Side-chain changes in a minibinder against a Caballeronia glycerophosphodiester phosphodiesterase

The site on this glycerophosphodiester phosphodiesterase from Caballeronia posed a mixed chemical problem. Its strands offered backbone groups needing hydrogen-bond partners, while the neighboring helices and loops set aromatic side chains beside charged ones. A 78-residue minibinder had to accommodate both features. Every structure and effect on binding reported here came from computation rather than experiment.

Target sequence: MVVQLINAYDVDYRTGAVIYNEITDSRPFDWTVAGDPRWFDAMLTPAGLAQIKTYADGIGPWKPQIVPLEIAPFPATNPDGTPFTGSTAQATTRPPTSVISDAHKAGLFVHVFTFRNEKKYLAADYNGDPNAEYLKFFRLGVDGVFTDFSNTGFAARMAYLKEIGH

Starting binder sequence: MEIRVSDDGDVSVDIDLVSGEIAVIAPTEEKAERRARALMAALREEGIEAEIIGRRDVIDPNRPPSGYAFAVMLRLRR

Computed backbone of the complex, before any changes:
């Protein structure tokens, strides 16, 4: 089974845009070796997904590439005067991108990473409930999830199947 | 009850929504097997029976030469 993981650096919480840069593995290995300047976000376009389909069975995108995260209003500074950067727990979800439907049109499955129970990894509008996050993504049509908490993920799957009449 | 399967970040657990199959993915076959059996024991304490139904390679072509990993495949039962 071949799964193309789609890496990124971080989220720009002012806009919800995903950041790609030289600090992390934001560029596919073969593109790095070839001197190709594009980042992993190019893989999430319809053309990029069609290219992935020539060698992979699915993609593994990062949650904010599917459900963007934004802090609005975005503070200029922390209370101590340092620049504000934000965190997942301070953000709210935004309308989903087309990545899931675009991948399915290309014939690729979508397994999203990484689901965790700790409140610091959950956007504020999930209210500290990891089940709400699983259900959000399941309802968006993901085919699977990478999780650090398998019994939570399994229970959320069972709750989702019940919700849709299975 | 929370069941965390990775202490060091090189083990992943993947749940297929359609089939309900679980892949326990690790850098070596031995580690994948050990962590799969640990997960099975933890699930049994929650009343969930699991069986090993297969093994496969998982390839992330983005990370050569280390993008090759091993999955132990589990099926869960009530």
């Amino acid at each position: 089974m071949v799964v193309q993981l789609i890496n990124a650096y971080d989220v720009d919480y002012r806009t919800g845009a995903v950041i790609y840069n030289e600090i992390t593995d934001s560029r596919p290995f073969d593109w790095t070796v070839a001197g190709d300047p594009r980042w992993f976000d190019a893989m999430l376009t319809p053309a990029g997904l069609a290219q992935i389909k020539t060698y992979a069975d699915g993609i593994g995108p990062w949650k904010p590439q599917i459900v963007p995260l934004e802090i609005a209003p975005f503070p200029a500074t922390n209370p101590d005067g340092t620049p504000f950067t934000g965190s997942t727990a301070q953000a709210t979800t935004r309308p989903p991108t087309s990545v899931i439907s675009d991948a399915h049109k290309a014939g690729l499955f979508v397994h999203v990473f990484t689901f965790r129970n700790e409140k610091k990894y959950l956007a504020a509008d999930y209210n500290g409930d990891p089940n709400a996050e699983y259900l959000k993504f399941f309802r968006l049509g993901v085919d699977g999830v990478f999780t650090d908490f398998s019994n939570t993920g399994f229970a959320a799957r069972m709750a989702y199947l019940k919700e849709i009449g299975h | 009850m929370e069941i965390r399967v990775s202490d060091d970040g090189d083990v992943s657990v993947d749940i297929d929504l359609v089939s309900g199959e679980i892949a326990v993915i690790a850098p070596t076959e031995e580690k994948a097997e050990r962590r799969a059996r640990a997960l099975m024991a933890a699930l049994r304490e929650e009343g969930i029976e699991a069986e090993i139904i297969g093994r496969r390679d998982v390839i992330d072509p983005n990370r050569p030469p280390s993008g090759y990993a091993f999955a132990v495949m589990l099926r869960l039962r009530r």

In the starting model, the binder's first strand paired with the backbone of target Val145 and Thr147, and its third strand paired with the target's N-terminal strand. Each variant was made from, and compared with, the best design so far, called the incumbent.

With the starting design as the baseline, Ile48→Val/Arg56→Ile lowered predicted affinity. Binder loop position 48 had no persistent target contact before or after, and third-strand position 56 lay against target Met1 as either residue. Elsewhere, binder Arg4 lost its packing against target Asp148. The cost could not be assigned to either mutation, and neither was kept.

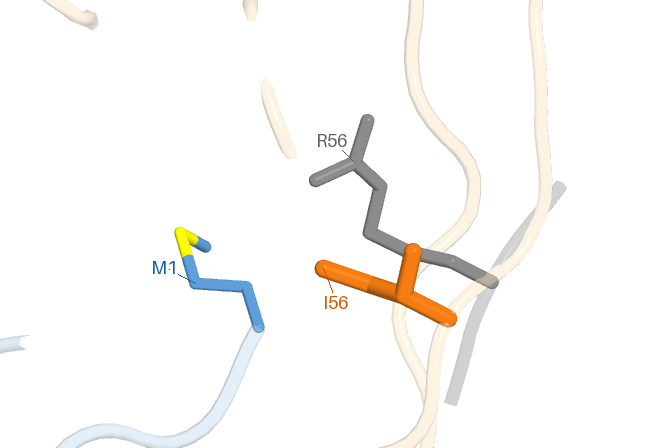
Arg56→Ile beside target Met1, with the old side chain in gray, the new one in orange and the target in blue. Only one of the repeated predictions is pictured each time, with dashes for its possible hydrogen bonds; the description keeps to bonds found in a majority of the models.

The computed outcome of Asp16→Glu was negative for binding. Both acids rested against target His111 from the binder's first strand. Binder Asn62 gained contact with target Pro28, while binder Arg4 again lost its packing against target Asp148. The extra methylene may have disturbed the wider fit, although the local contacts offered no explanation. Asp16 stayed.

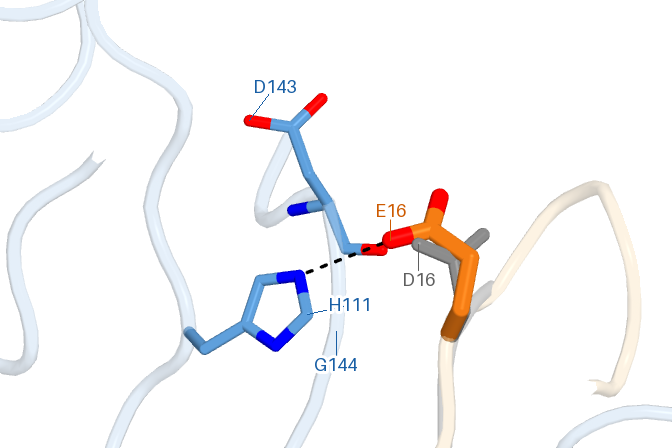
Asp16→Glu with target His111, Asp143 and Gly144.

When the binder took on Ser19→Tyr/Arg56→Tyr, its predicted engagement was severely impaired. Binder loop residue Ser19 had only grazed target Arg157, and binder Arg56 had lain against target Met1. The variant could not be placed reliably on the target, so neither bulky ring could be singled out as the cause. Both were discarded.

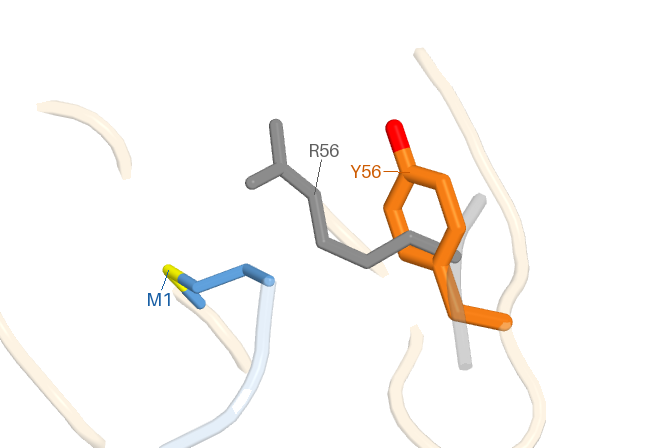
Arg56→Tyr with target Met1.

Ile15→Leu emerged as a predicted winner for binding. This first-strand residue kept its backbone hydrogen bond to target Val145 and its contact with target Gly153, but exchanged packing against target Thr147 and Ser150 for packing against Val145. Moving the branch one carbon outward probably suited that nonpolar surface. Binder Asn62 and Arg78 also reached target Pro28 and Phe154, respectively. This variant became the incumbent.

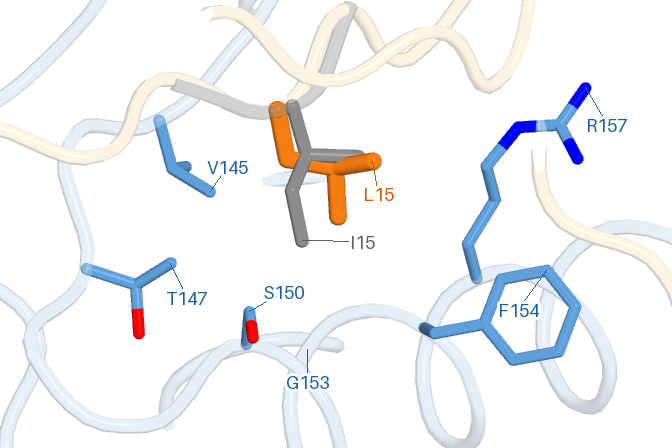
Ile15→Leu among target Val145, Thr147, Ser150 and Gly153.

Applied to the new incumbent, Glu2→Asn/Val13→His favored modelled binding. Binder loop residue 2 stayed against target Phe149 and gained a hydrogen bond to target Asn117, while position 13 kept its strand pairing with target Thr147. Binder Ile22 came against target Ser150, and binder Asn62 left target Pro28. A neutral amide may suit a region containing target Glu118 and Asp148 better than an acid does, but neither mutation was isolated. Both were carried forward.

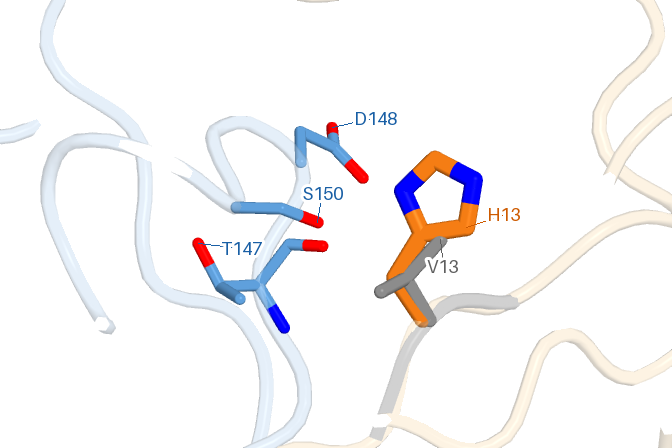
Val13→His with target Thr147, Asp148 and Ser150.

Leu17→Val/Glu49→Asp kept predicted affinity near the incumbent's baseline. At binder loop position 17, valine retained packing against target Phe138, Asp143 and Tyr160 and backbone hydrogen bonds to target Asp143 and Arg157, which perhaps offset its lost packing against Arg157. Binder Asp16 left target His111, and third-strand position 49 made no lasting target contact as either acid. The incumbent stood.

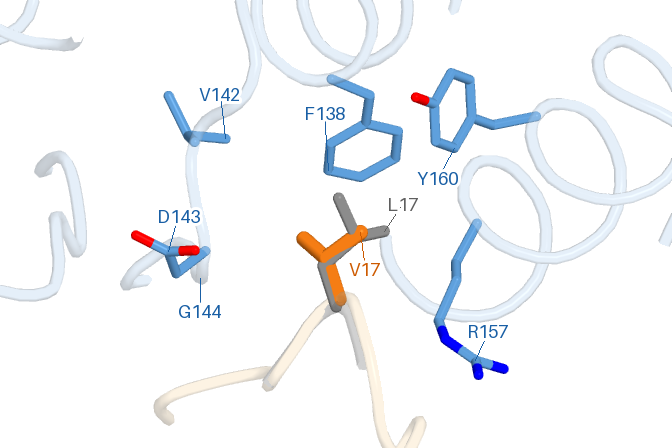
Leu17→Val among target Phe138, Asp143, Arg157 and Tyr160.

Computed against the incumbent, the reversion Leu15→Ile was negative for binding. The side chain gave up target Val145 and Arg157 and returned to target Thr147 and Ser150. Contacts of binder Asp16 with target His111 and binder Ile22 with target Ser150 also disappeared. Because backbone pairing survived, the difference between these isomers probably reflected side-chain shape. Leu15 was retained.

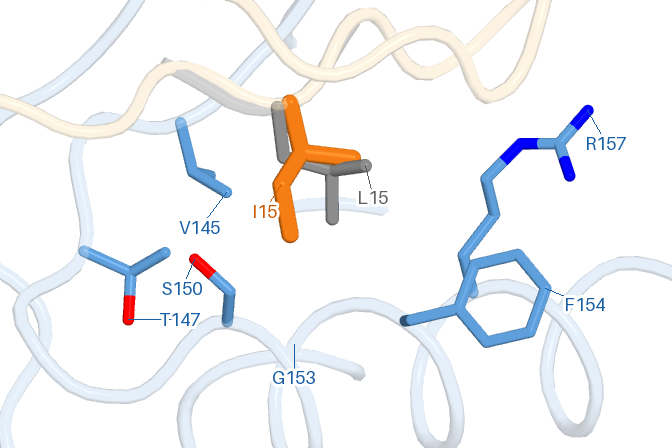
Leu15→Ile with target Val145, Thr147, Ser150, Gly153 and Arg157.

With Val18→Arg, engagement was predicted to be preserved. This binder loop position hydrogen-bonded to target Arg157 through its backbone in both models, which may explain its tolerance of a long, charged side chain. Packing of binder Asp16 against target His111 and binder Leu17 against target Asp143 lapsed without evident cost. The mutation was not adopted.

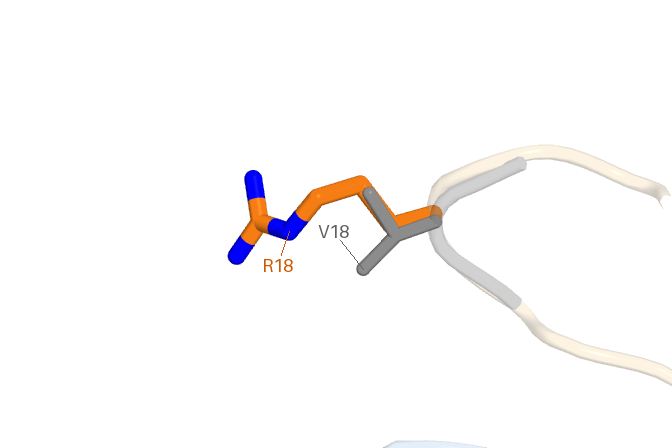
Val18→Arg, with no target residue near enough to be drawn.

Ile22→Ser was a predicted loser by a wide margin. Isoleucine in the binder's second strand had leaned against target Ser150, whereas serine held no stable target contact. That loss seemed small for so large an effect, so the nonpolar side chain may also have supported the binder's own fold. Ile22 was kept.

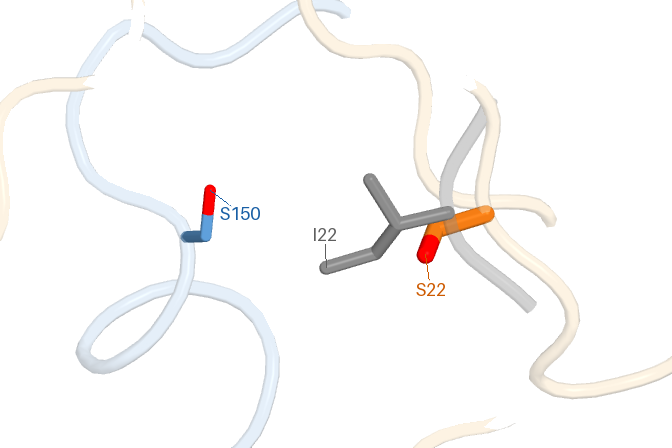
Ile22→Ser beside target Ser150.

Applied alone to the incumbent, Leu17→Val was binding-neutral in the prediction. Valine again kept the backbone hydrogen bonds and touched target Phe138, Asp143 and Tyr160, this time trading packing against target Arg157 for Gly144. Binder Asp16 again left target His111. A smaller aliphatic residue appeared sufficient but offered no advantage, and Leu17 remained.

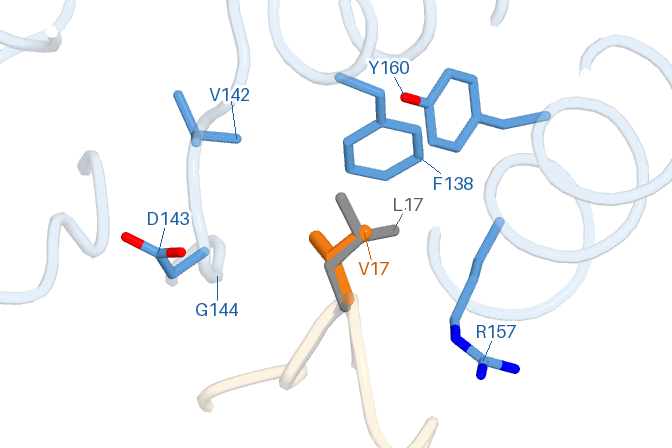
Leu17→Val with target Phe138, Asp143, Gly144, Arg157 and Tyr160.

Relative to the incumbent, Leu15→Ile/Ile22→Ser sharply lowered predicted affinity. Binder residue 15 lost its packing against target Val145 and Arg157, and both new side chains met target Phe154. Binder Ile3 and Val5 gained backbone hydrogen bonds to target Ser150 and Asp148, but binder Asp57 lost its bond to target Met1, among other losses. The new bonds apparently could not compensate for mutations that had each been unfavorable alone, and the pair was dropped.

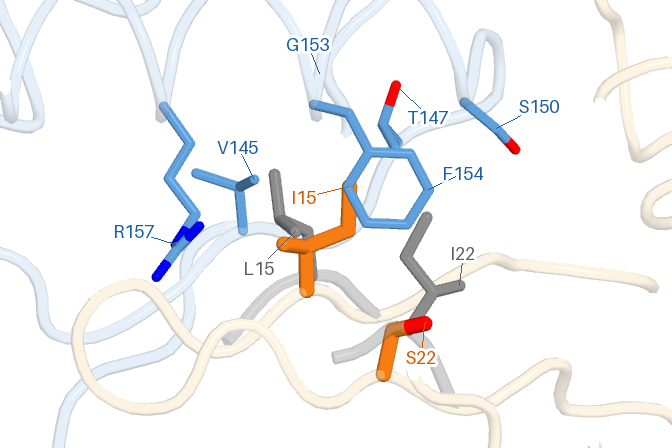
Leu15→Ile/Ile22→Ser with target Val145, Thr147, Ser150, Gly153, Phe154 and Arg157.

The computed outcome of Asn2→His was flat for binding. Histidine gave up the hydrogen bond to target Asn117 and the contact with target Phe149, settling against target Phe113 instead. The new ring contact may have balanced those losses, suggesting that the bond to Asn117 was replaceable. The incumbent kept Asn2.

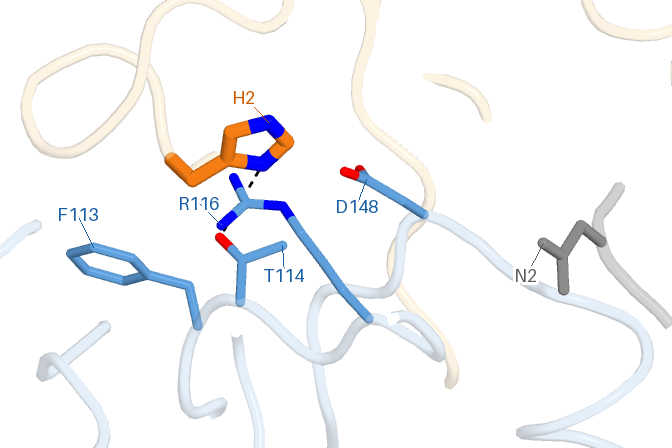
Asn2→His near target Phe113, Thr114, Arg116 and Asp148, with the old binder superimposed on the new pose.

Once the binder took on Leu17→Val/Ile22→Ser, its expected engagement was greatly impaired. Val17 held most of leucine's contacts, but residue 22 lost target Ser150, and binder Leu15 lost its packing against target Val145. Given the single-mutation results, serine was the likely cause. Neither mutation was carried forward.

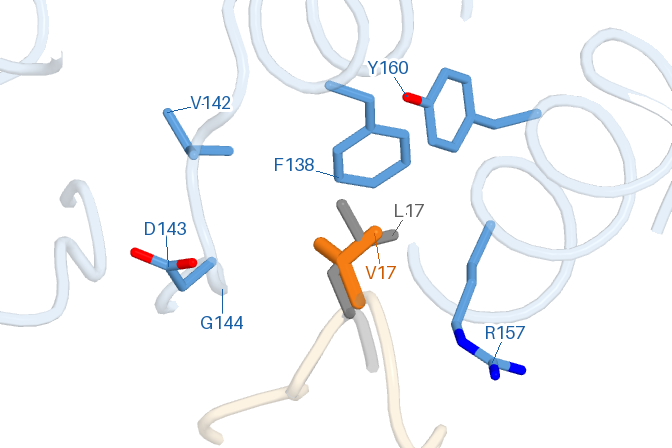
Leu17→Val beside target Phe138, Val142, Asp143 and Tyr160.

Leu17→Phe came out as a heavy loser for predicted binding. The ring reached target Gly144 and Val145, but the residue lost target Tyr160 and its backbone hydrogen bond to target Arg157. The binder shifted, and its Asn2 and Arg4 lost packing against target Phe149 and Asp148. A site that accepted leucine and valine probably could not house phenylalanine without displacing the binder. Leu17 stayed.

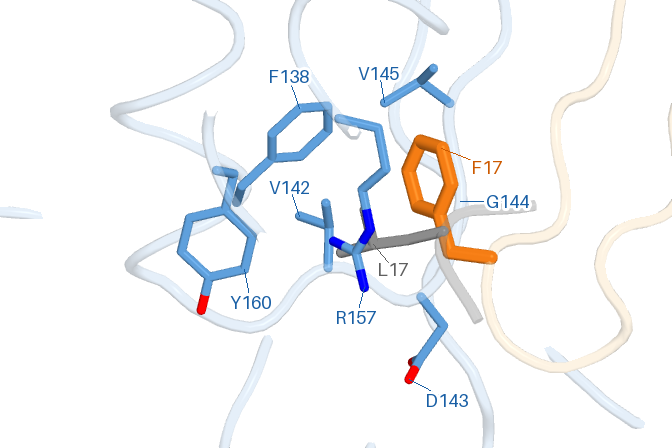
Leu17→Phe among target Phe138, Gly144, Val145, Arg157 and Tyr160.

Applied to the incumbent, Gly20→Tyr disfavored modelled binding. Glycine in the binder's second strand had only brushed target Arg157, whereas tyrosine lay against target Pro28 and Phe29 in a different binding pose. The original arrangement may have lacked room for a ring or relied on glycine's backbone freedom. The variant was set aside.

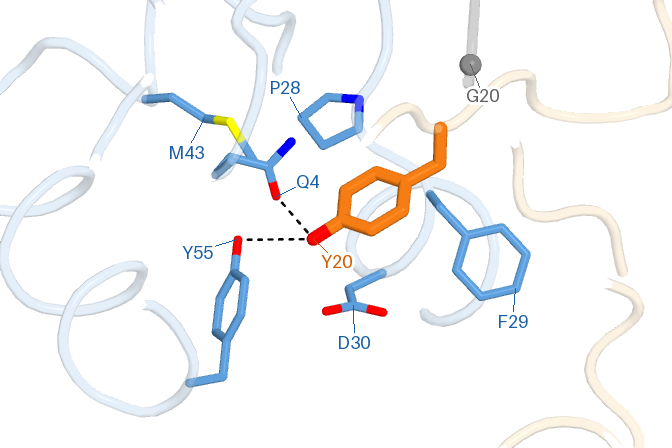
Gly20→Tyr near target Pro28, Phe29 and Tyr55, with the old binder superimposed on the new pose.

The best design overall carried Glu2→Asn/Val13→His/Ile15→Leu and was predicted to bind far better than the starting design, with a confidently modelled interface.

Final binder sequence: MNIRVSDDGDVSHDLDLVSGEIAVIAPTEEKAERRARALMAALREEGIEAEIIGRRDVIDPNRPPSGYAFAVMLRLRR

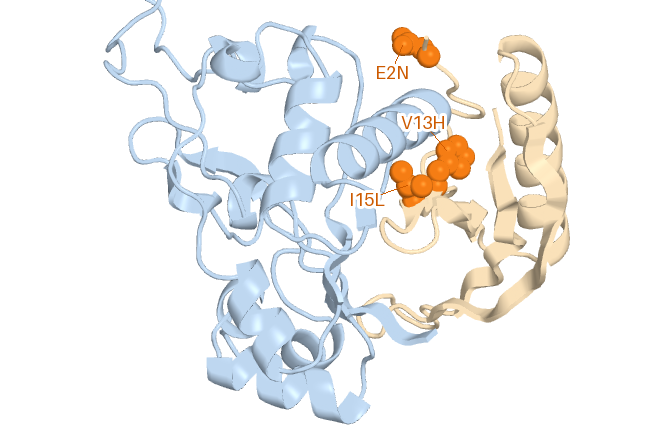
The final complex, with the target in pale blue, the binder in pale orange and the side chains changed by Glu2→Asn/Val13→His/Ile15→Leu as orange spheres.

Overall, the predictions favored backbone pairing supported by aliphatic side chains of suitable shape. Binder residues 13, 15 and 17 paired with target Thr147, Val145 and Asp143, and binder Asp57 and Ile59 paired with the target's N-terminal strand. Binder Arg4 formed salt bridges with target Glu118 and Asp148, and binder Asp14 hydrogen-bonded to target His111, although neither was varied. On the binder, the predictions preferred leucine over isoleucine at 15, leucine or valine at 17, and nonpolar isoleucine at 22. They favored Asn2 together with His13, and tolerated histidine at 2 and arginine at 18. They weighed most heavily against serine at 22, phenylalanine at 17 and paired tyrosines at 19 and 56, and also against glutamate at 16, tyrosine at 20 and the combination of Val48 with Ile56.